Engineer: The target is CheW protein from Methylobacillus.

Target sequence: MARPRINLQAYQQGILERLQHVATDSGAADNARLGIHAGGQQYLVALRDIKEVLPVPEIHAVPLVQPWFLGMCNIRGNLYAVTDLARFLGSRHQPAVMTAESRLMLVHDDFDINAAFLIDSLAGLRSLGDFKPLEMVADGPSYITSRHEDDQHHLWEELNMALILEKQEFLQVAA

Starting minibinder: MTRQEELERRLLEIVEENGGDHKRTARAVNDFLLEAFLAGDPPADIAFANFAMVSIILQLRRREQ

Structure prediction before any mutation:
Amino acid sequence: MARPRINLQAYQQGILERLQHVATDSGAADNARLGIHAGGQQYLVALRDIKEVLPVPEIHAVPLVQPWFLGMCNIRGNLYAVTDLARFLGSRHQPAVMTAESRLMLVHDDFDINAAFLIDSLAGLRSLGDFKPLEMVADGPSYITSRHEDDQHHLWEELNMALILEKQEFLQVAA
Amino acid sequence: MTRQEELERRLLEIVEENGGDHKRTARAVNDFLLEAFLAGDPPADIAFANFAMVSIILQLRRREQ
């Protein structure tokens, strides 16, 4: 008795971003961000979206893939797909150059997606309360959800990791 | 049947075996792909199977909300 295959094409396309988070509210934790550097740019990521940040382990490269997809790695019994964040975002067009400051940023387990992102360096913990909000630019990527200025007048852009994980570009790694 | 096709077939069985529960499915998929990876399956086959399953897991998460 044959079982039907799950046909991904039979599902309606509609990365429906109606993720309805029922926030049980309220806290200083909602303002916590991780600051990162990637491709000469500064980004903020909600701390609740991050599992951990670690030095770059061995990455097993995959041929015939998009230039931003670095390959697979095993991190303590979890298989991760590794993306060059700066190259994916378009802030750098050249291959990554690994340095002692390079890190992998692992998304939180609650996504149920084992995704890791190469970053140039860790800038450290930040609170949104320490920033001056800036106006959004027109026609920016959907995953840039806010813009901020620090007390030294540097620009920081917030990345929504859930929106990145749902992008078709992220999911289609074959070249 | 290619190895990639074998992996994809097994992954679809894993989804059915877990009754659409996205957390159990994600764990079982990770365990299966990691075993294949450590056993020496080519990283390309593992990566393409992984991303095929990411879309399925995202859809399962939405259905459970």

Analyst: All structures and binding changes here are computed by a model, not measured.

Engineer: What does the first step, R62Y in the binder's helix 3, do?

Analyst: It is predicted to impair binding. Neither side chain holds a steady contact with the target. Binder residues A47, F48 and I57 lose packing against target M72, V65 and I113, respectively, so the effect may be indirect. The starting design remains the running best.

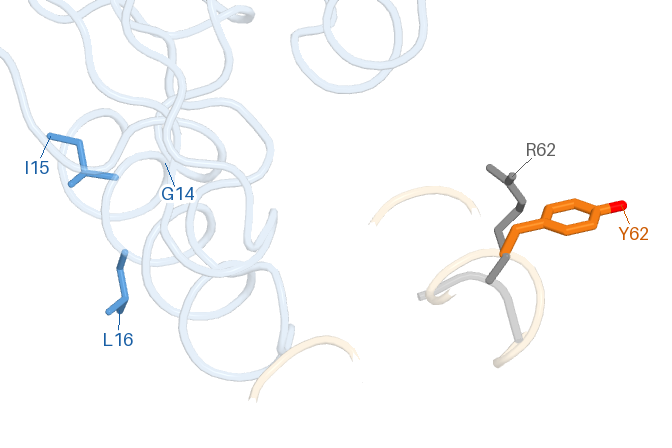
R62Y with target G14, I15 and L16, showing the old side chain in gray, the new one in orange and target residues in blue. These views use one predicted model apiece and draw its polar contacts as dashes; the description keeps to bonds found in a majority of the models.

Engineer: And F51Q, on the same helix?

Analyst: It is predicted to be neutral and is not kept. The phenylalanine lies against target F69, A81, F170, L171 and V173. Glutamine retains only V173, while binder A44 picks up target P63. The contacts don't explain why giving up so much nonpolar packing costs so little.

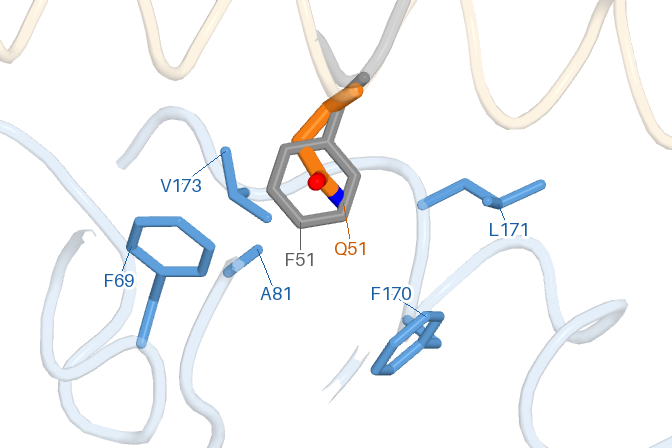
F51Q with target F69, A81, F170, L171 and V173.

Engineer: What about N50T next door?

Analyst: Predicted affinity falls, so asparagine stays. Both residues rest against target M72. Threonine branches close to the backbone, which may suit this helical site less well, but the contacts show no cause.

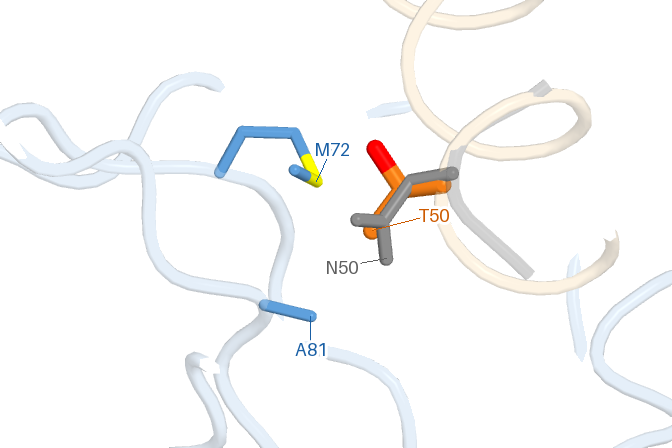
N50T with target M72 and A81.

Engineer: How does R61Y, near the end of helix 3, fare?

Analyst: It is expected to reduce affinity sharply and is dropped. The arginine hydrogen-bonds to the backbone of target D110, leans on F111 and forms a salt bridge with D112. With tyrosine, the model cannot place the binder reliably. Positive charge plausibly matters beside this acidic loop.

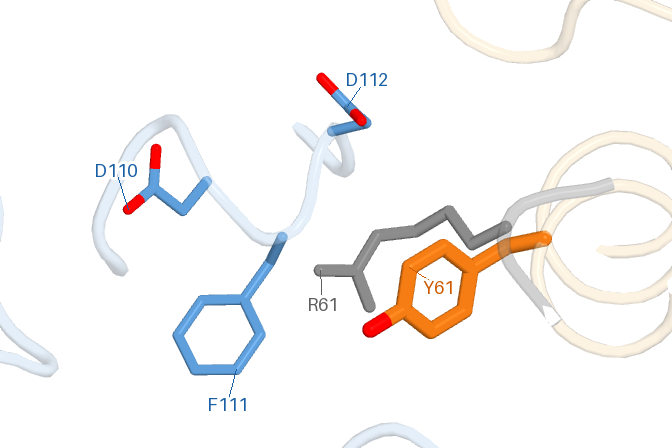
R61Y with target D110, F111 and D112.

Engineer: What happens with I57A, a turn earlier?

Analyst: This is a far poorer predicted binder, also set aside. The isoleucine sits against target I113, and the alanine variant has no dependable binding arrangement. A methyl group may be too small to cover that hydrophobic neighbor or support the binder's helix.

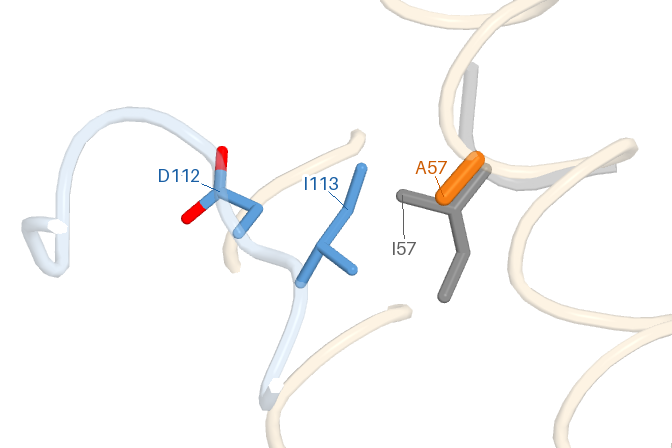
I57A with target D112 and I113.

Engineer: And N30M, in helix 2?

Analyst: It is predicted to be strongly deleterious, so N30 stays. Its amide hydrogen-bonds to target N114 and to the backbone of G77 and L79. Methionine's side chain cannot replace those bonds, which probably explains why the variant's position on the target becomes uncertain.

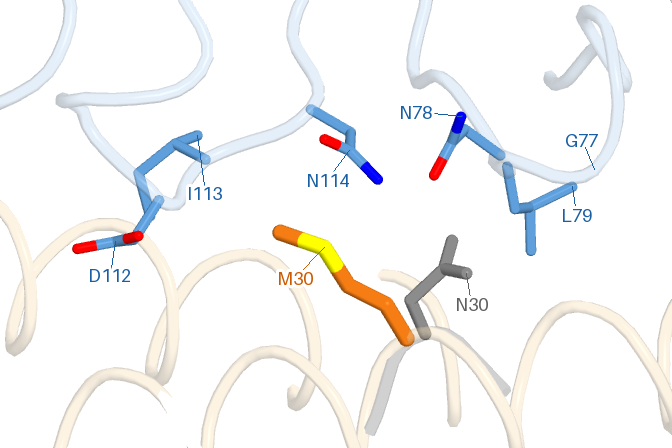
N30M, laid onto the earlier design's pose, with target G77, N78, L79, D112, I113 and N114.

Engineer: What does L34F do, a turn further along?

Analyst: Predicted affinity falls steeply, and leucine is retained. Both side chains meet target N74, G77 and L79. However, binder N30 trades its backbone bonds to G77 and L79 for a bond to target N78, and binder I57 leaves target I113. The bulkier ring seems to push its neighbors out of position.

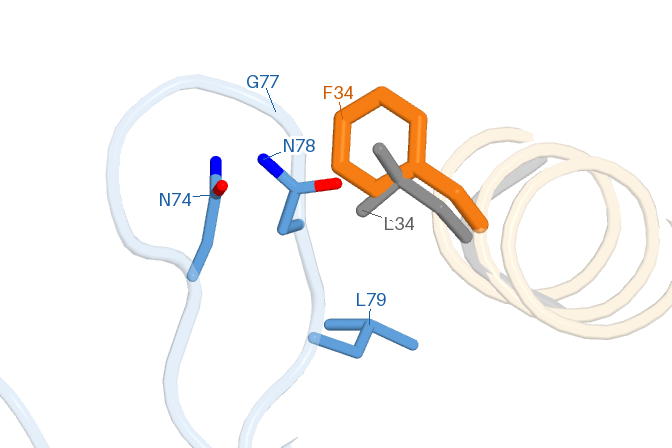
L34F with target N74, G77, N78 and L79.

Engineer: What about N50W, back on helix 3?

Analyst: It is predicted to improve binding greatly and becomes the running best. Asparagine reaches only target M72, whereas tryptophan also spans A81, I113, N114, A115 and F170. Its broad ring appears to fill a largely hydrophobic pocket that asparagine and threonine leave open. That evidently outweighs the contacts lost between binder F51, I57 and R61 and target A81, I113 and the D110 backbone, respectively.

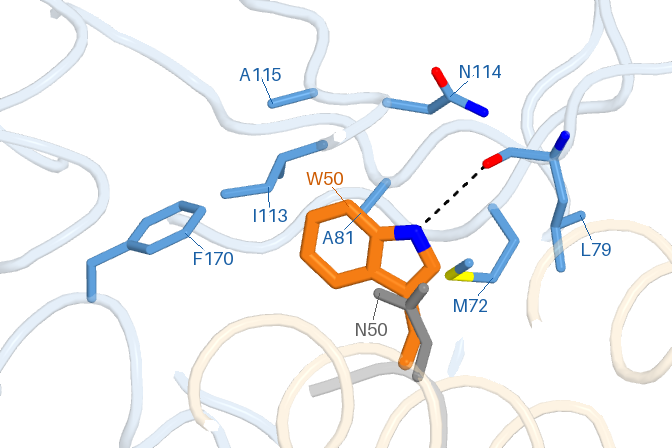
N50W with target M72, L79, A81, I113, N114, A115 and F170.

Engineer: With that tryptophan in place, how does R61F do?

Analyst: It is a poorer predicted binder and is not adopted. Here the arginine hydrogen-bonds to the backbone of target F111. Phenylalanine instead lies against target D112, and binder H22 loses its packing there. As with tyrosine, an uncharged ring seems a poor substitute for arginine at this loop.

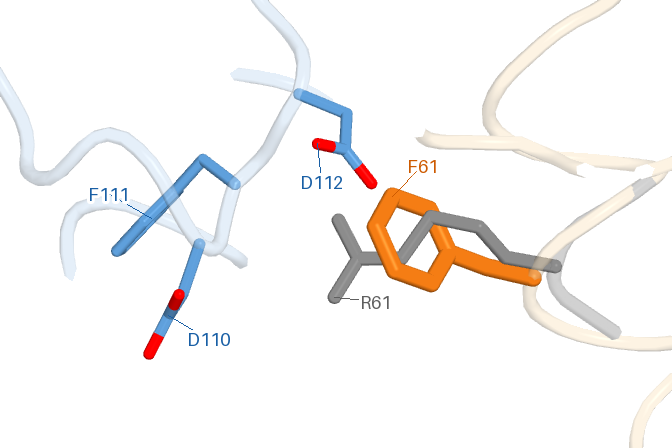
R61F with target D110, F111 and D112.

Engineer: And the mutation W50V?

Analyst: It is expected to reduce affinity substantially, so tryptophan stays. Valine only grazes target M72, L79 and A81. Binder I46, F51 and I57 gain contacts with target M72, A81 and D112, respectively, without making up the loss. This suggests the pocket needs size as well as hydrophobicity.

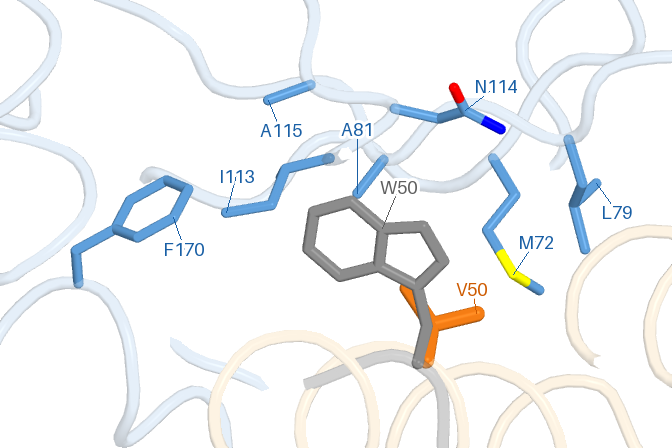
W50V with target M72, L79, A81, I113, N114, A115 and F170.

Engineer: What comes of R62K?

Analyst: Predicted affinity is essentially unchanged, and the running best stands. Arginine just brushes target E166, and lysine has no lasting contact. Unlike tyrosine, lysine preserves a flexible, positive side chain, which may be enough at this peripheral site.

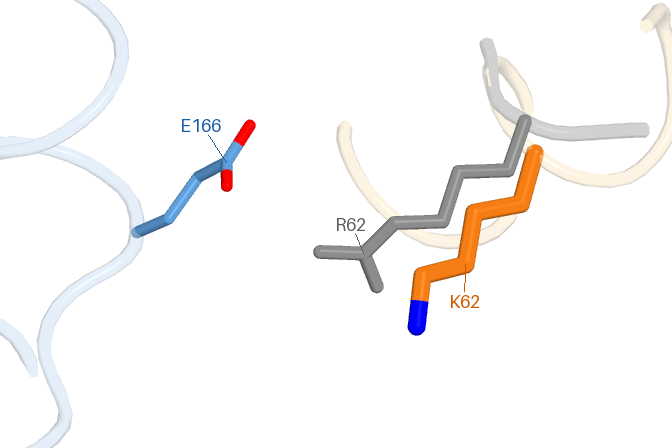
R62K with target E166.

Engineer: How about S55R, midway along helix 3?

Analyst: It is predicted to be beneficial and joins the running best. Serine hardly reaches target L171, while arginine lies against it and hydrogen-bonds to its backbone. The likely advantage is a long chain that offers both nonpolar surface and a hydrogen-bond donor at its tip.

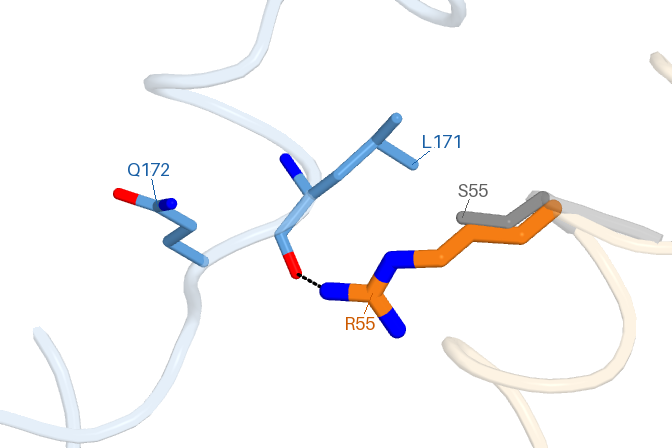
S55R with target L171 and Q172.

Engineer: What if A47G and R55H come together?

Analyst: The pair is predicted to impair binding severely, and neither is kept. Alanine sits against target F69 and M72, which glycine scarcely meets. Histidine keeps the packing on target L171 but lacks the backbone bond. Binder A44, F48 and F51 gain contacts with target P63, V65 and W68, respectively. Glycine may also loosen the helix, but the two mutations' effects cannot be separated.

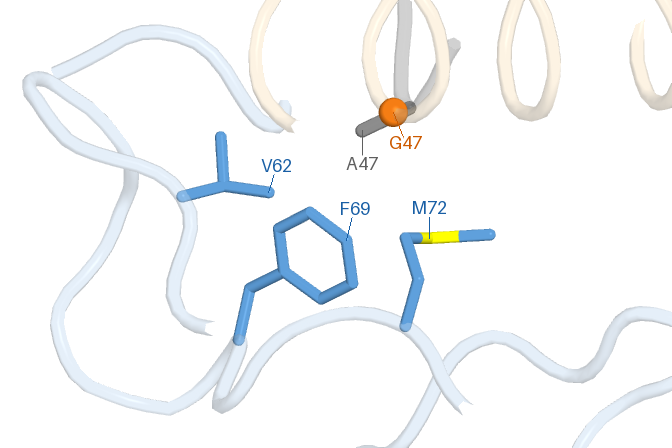
A47G with target V62, F69 and M72.

Engineer: And V54A on its own?

Analyst: It is predicted to be neutral, so valine remains. Alanine keeps target I113 but loses L171. Binder W50 gives up target F170 and gains a hydrogen bond to the L79 backbone, while binder I46 and F51 pick up target L79 and A81, respectively. These shifts may offset the smaller side chain.

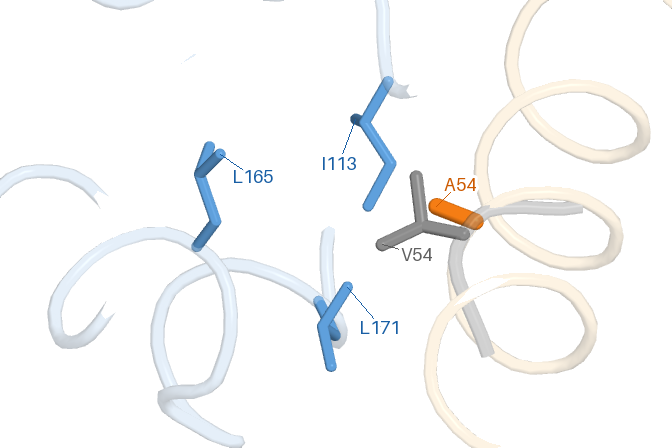
V54A with target I113, L165 and L171.

Engineer: What does A47L with V54M do?

Analyst: Predicted affinity drops a long way, and both are discarded. Leucine adds target V62 and V173 to alanine's contacts, and methionine adds F170 to valine's. Binder W50 and R61 gain backbone bonds to target L79 and D110, respectively, but W50 loses F170 and binder F48 loses V173. The larger residues may crowd out their aromatic neighbors, though neither can be singled out.

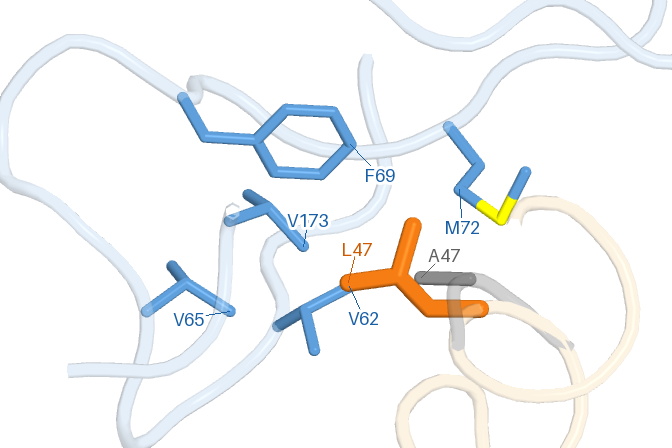
A47L with target V62, V65, F69, M72 and V173.

Engineer: And F37K in helix 2 with A44R in helix 3?

Analyst: Together they are expected to enhance affinity, giving a new running best. Lysine largely gives up phenylalanine's packing on target H60 and L79. Where alanine only skims target V62, arginine lies along V62 and L64 and hydrogen-bonds to the L64 backbone.

Elsewhere, binder R27 and W50 gain hydrogen bonds to target N78 and the L79 backbone, respectively, and binder I57 regains target I113. Binder H22 loses its packing and K23 its salt bridge with target D112, and binder A47 leaves target M72. The arginine's reach could explain the gain, but neither mutation is tested alone.

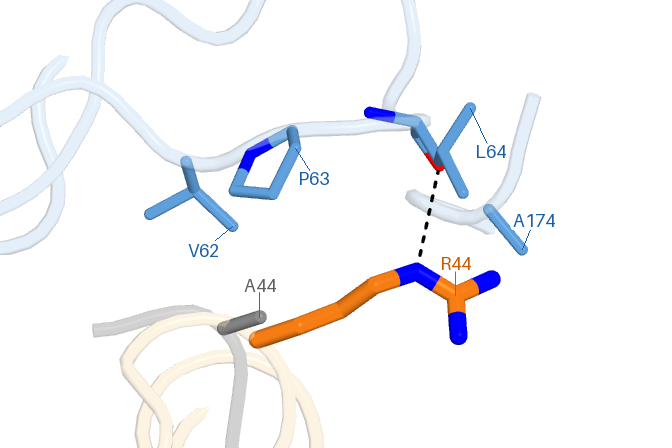
A44R with target V62, P63, L64 and A174.

Engineer: Which design is best overall?

Analyst: That one, carrying F37K, A44R, N50W and S55R. It is a far better predicted binder than the start, with a confidently modelled interface.

Final sequence: MTRQEELERRLLEIVEENGGDHKRTARAVNDFLLEAKLAGDPPRDIAFAWFAMVRIILQLRRREQ

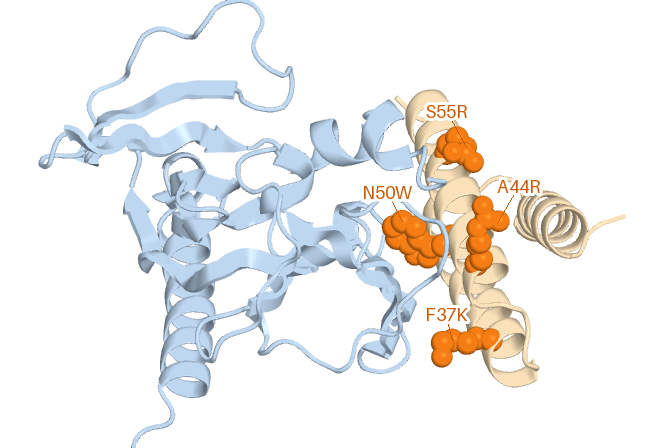
The final complex, with the target pale blue, the binder pale orange and side chains that differ from the start as orange spheres.

Engineer: So what does this target want from a binder?

Analyst: Above all, the predictions favor a large aromatic residue at binder position 50, filling the pocket around target M72, A81, I113, A115 and F170. Beside it, they favor binder I57 over alanine against target I113. Binder F51 and V54 also cover hydrophobic surface, but tolerate glutamine and alanine, respectively.

Around that core, they favor hydrogen bonds to the target's backbone: binder N30 to G77 and L79, with leucine at binder position 34 alongside, and binder R55 to L171. Binder R44 reaches target L64 similarly, though its evidence comes only from a paired mutation. Binder R61 suits the acidic loop at target D110 and D112.

The predictions argue against small residues at binder position 50, methionine at 30, and the aromatic replacements tried at 34, 61 and 62. Alanine is the safer choice at 47, although glycine and leucine appear only in pairs. Extra bulk seems to pay where there is room to fill, and to cost where it displaces existing contacts.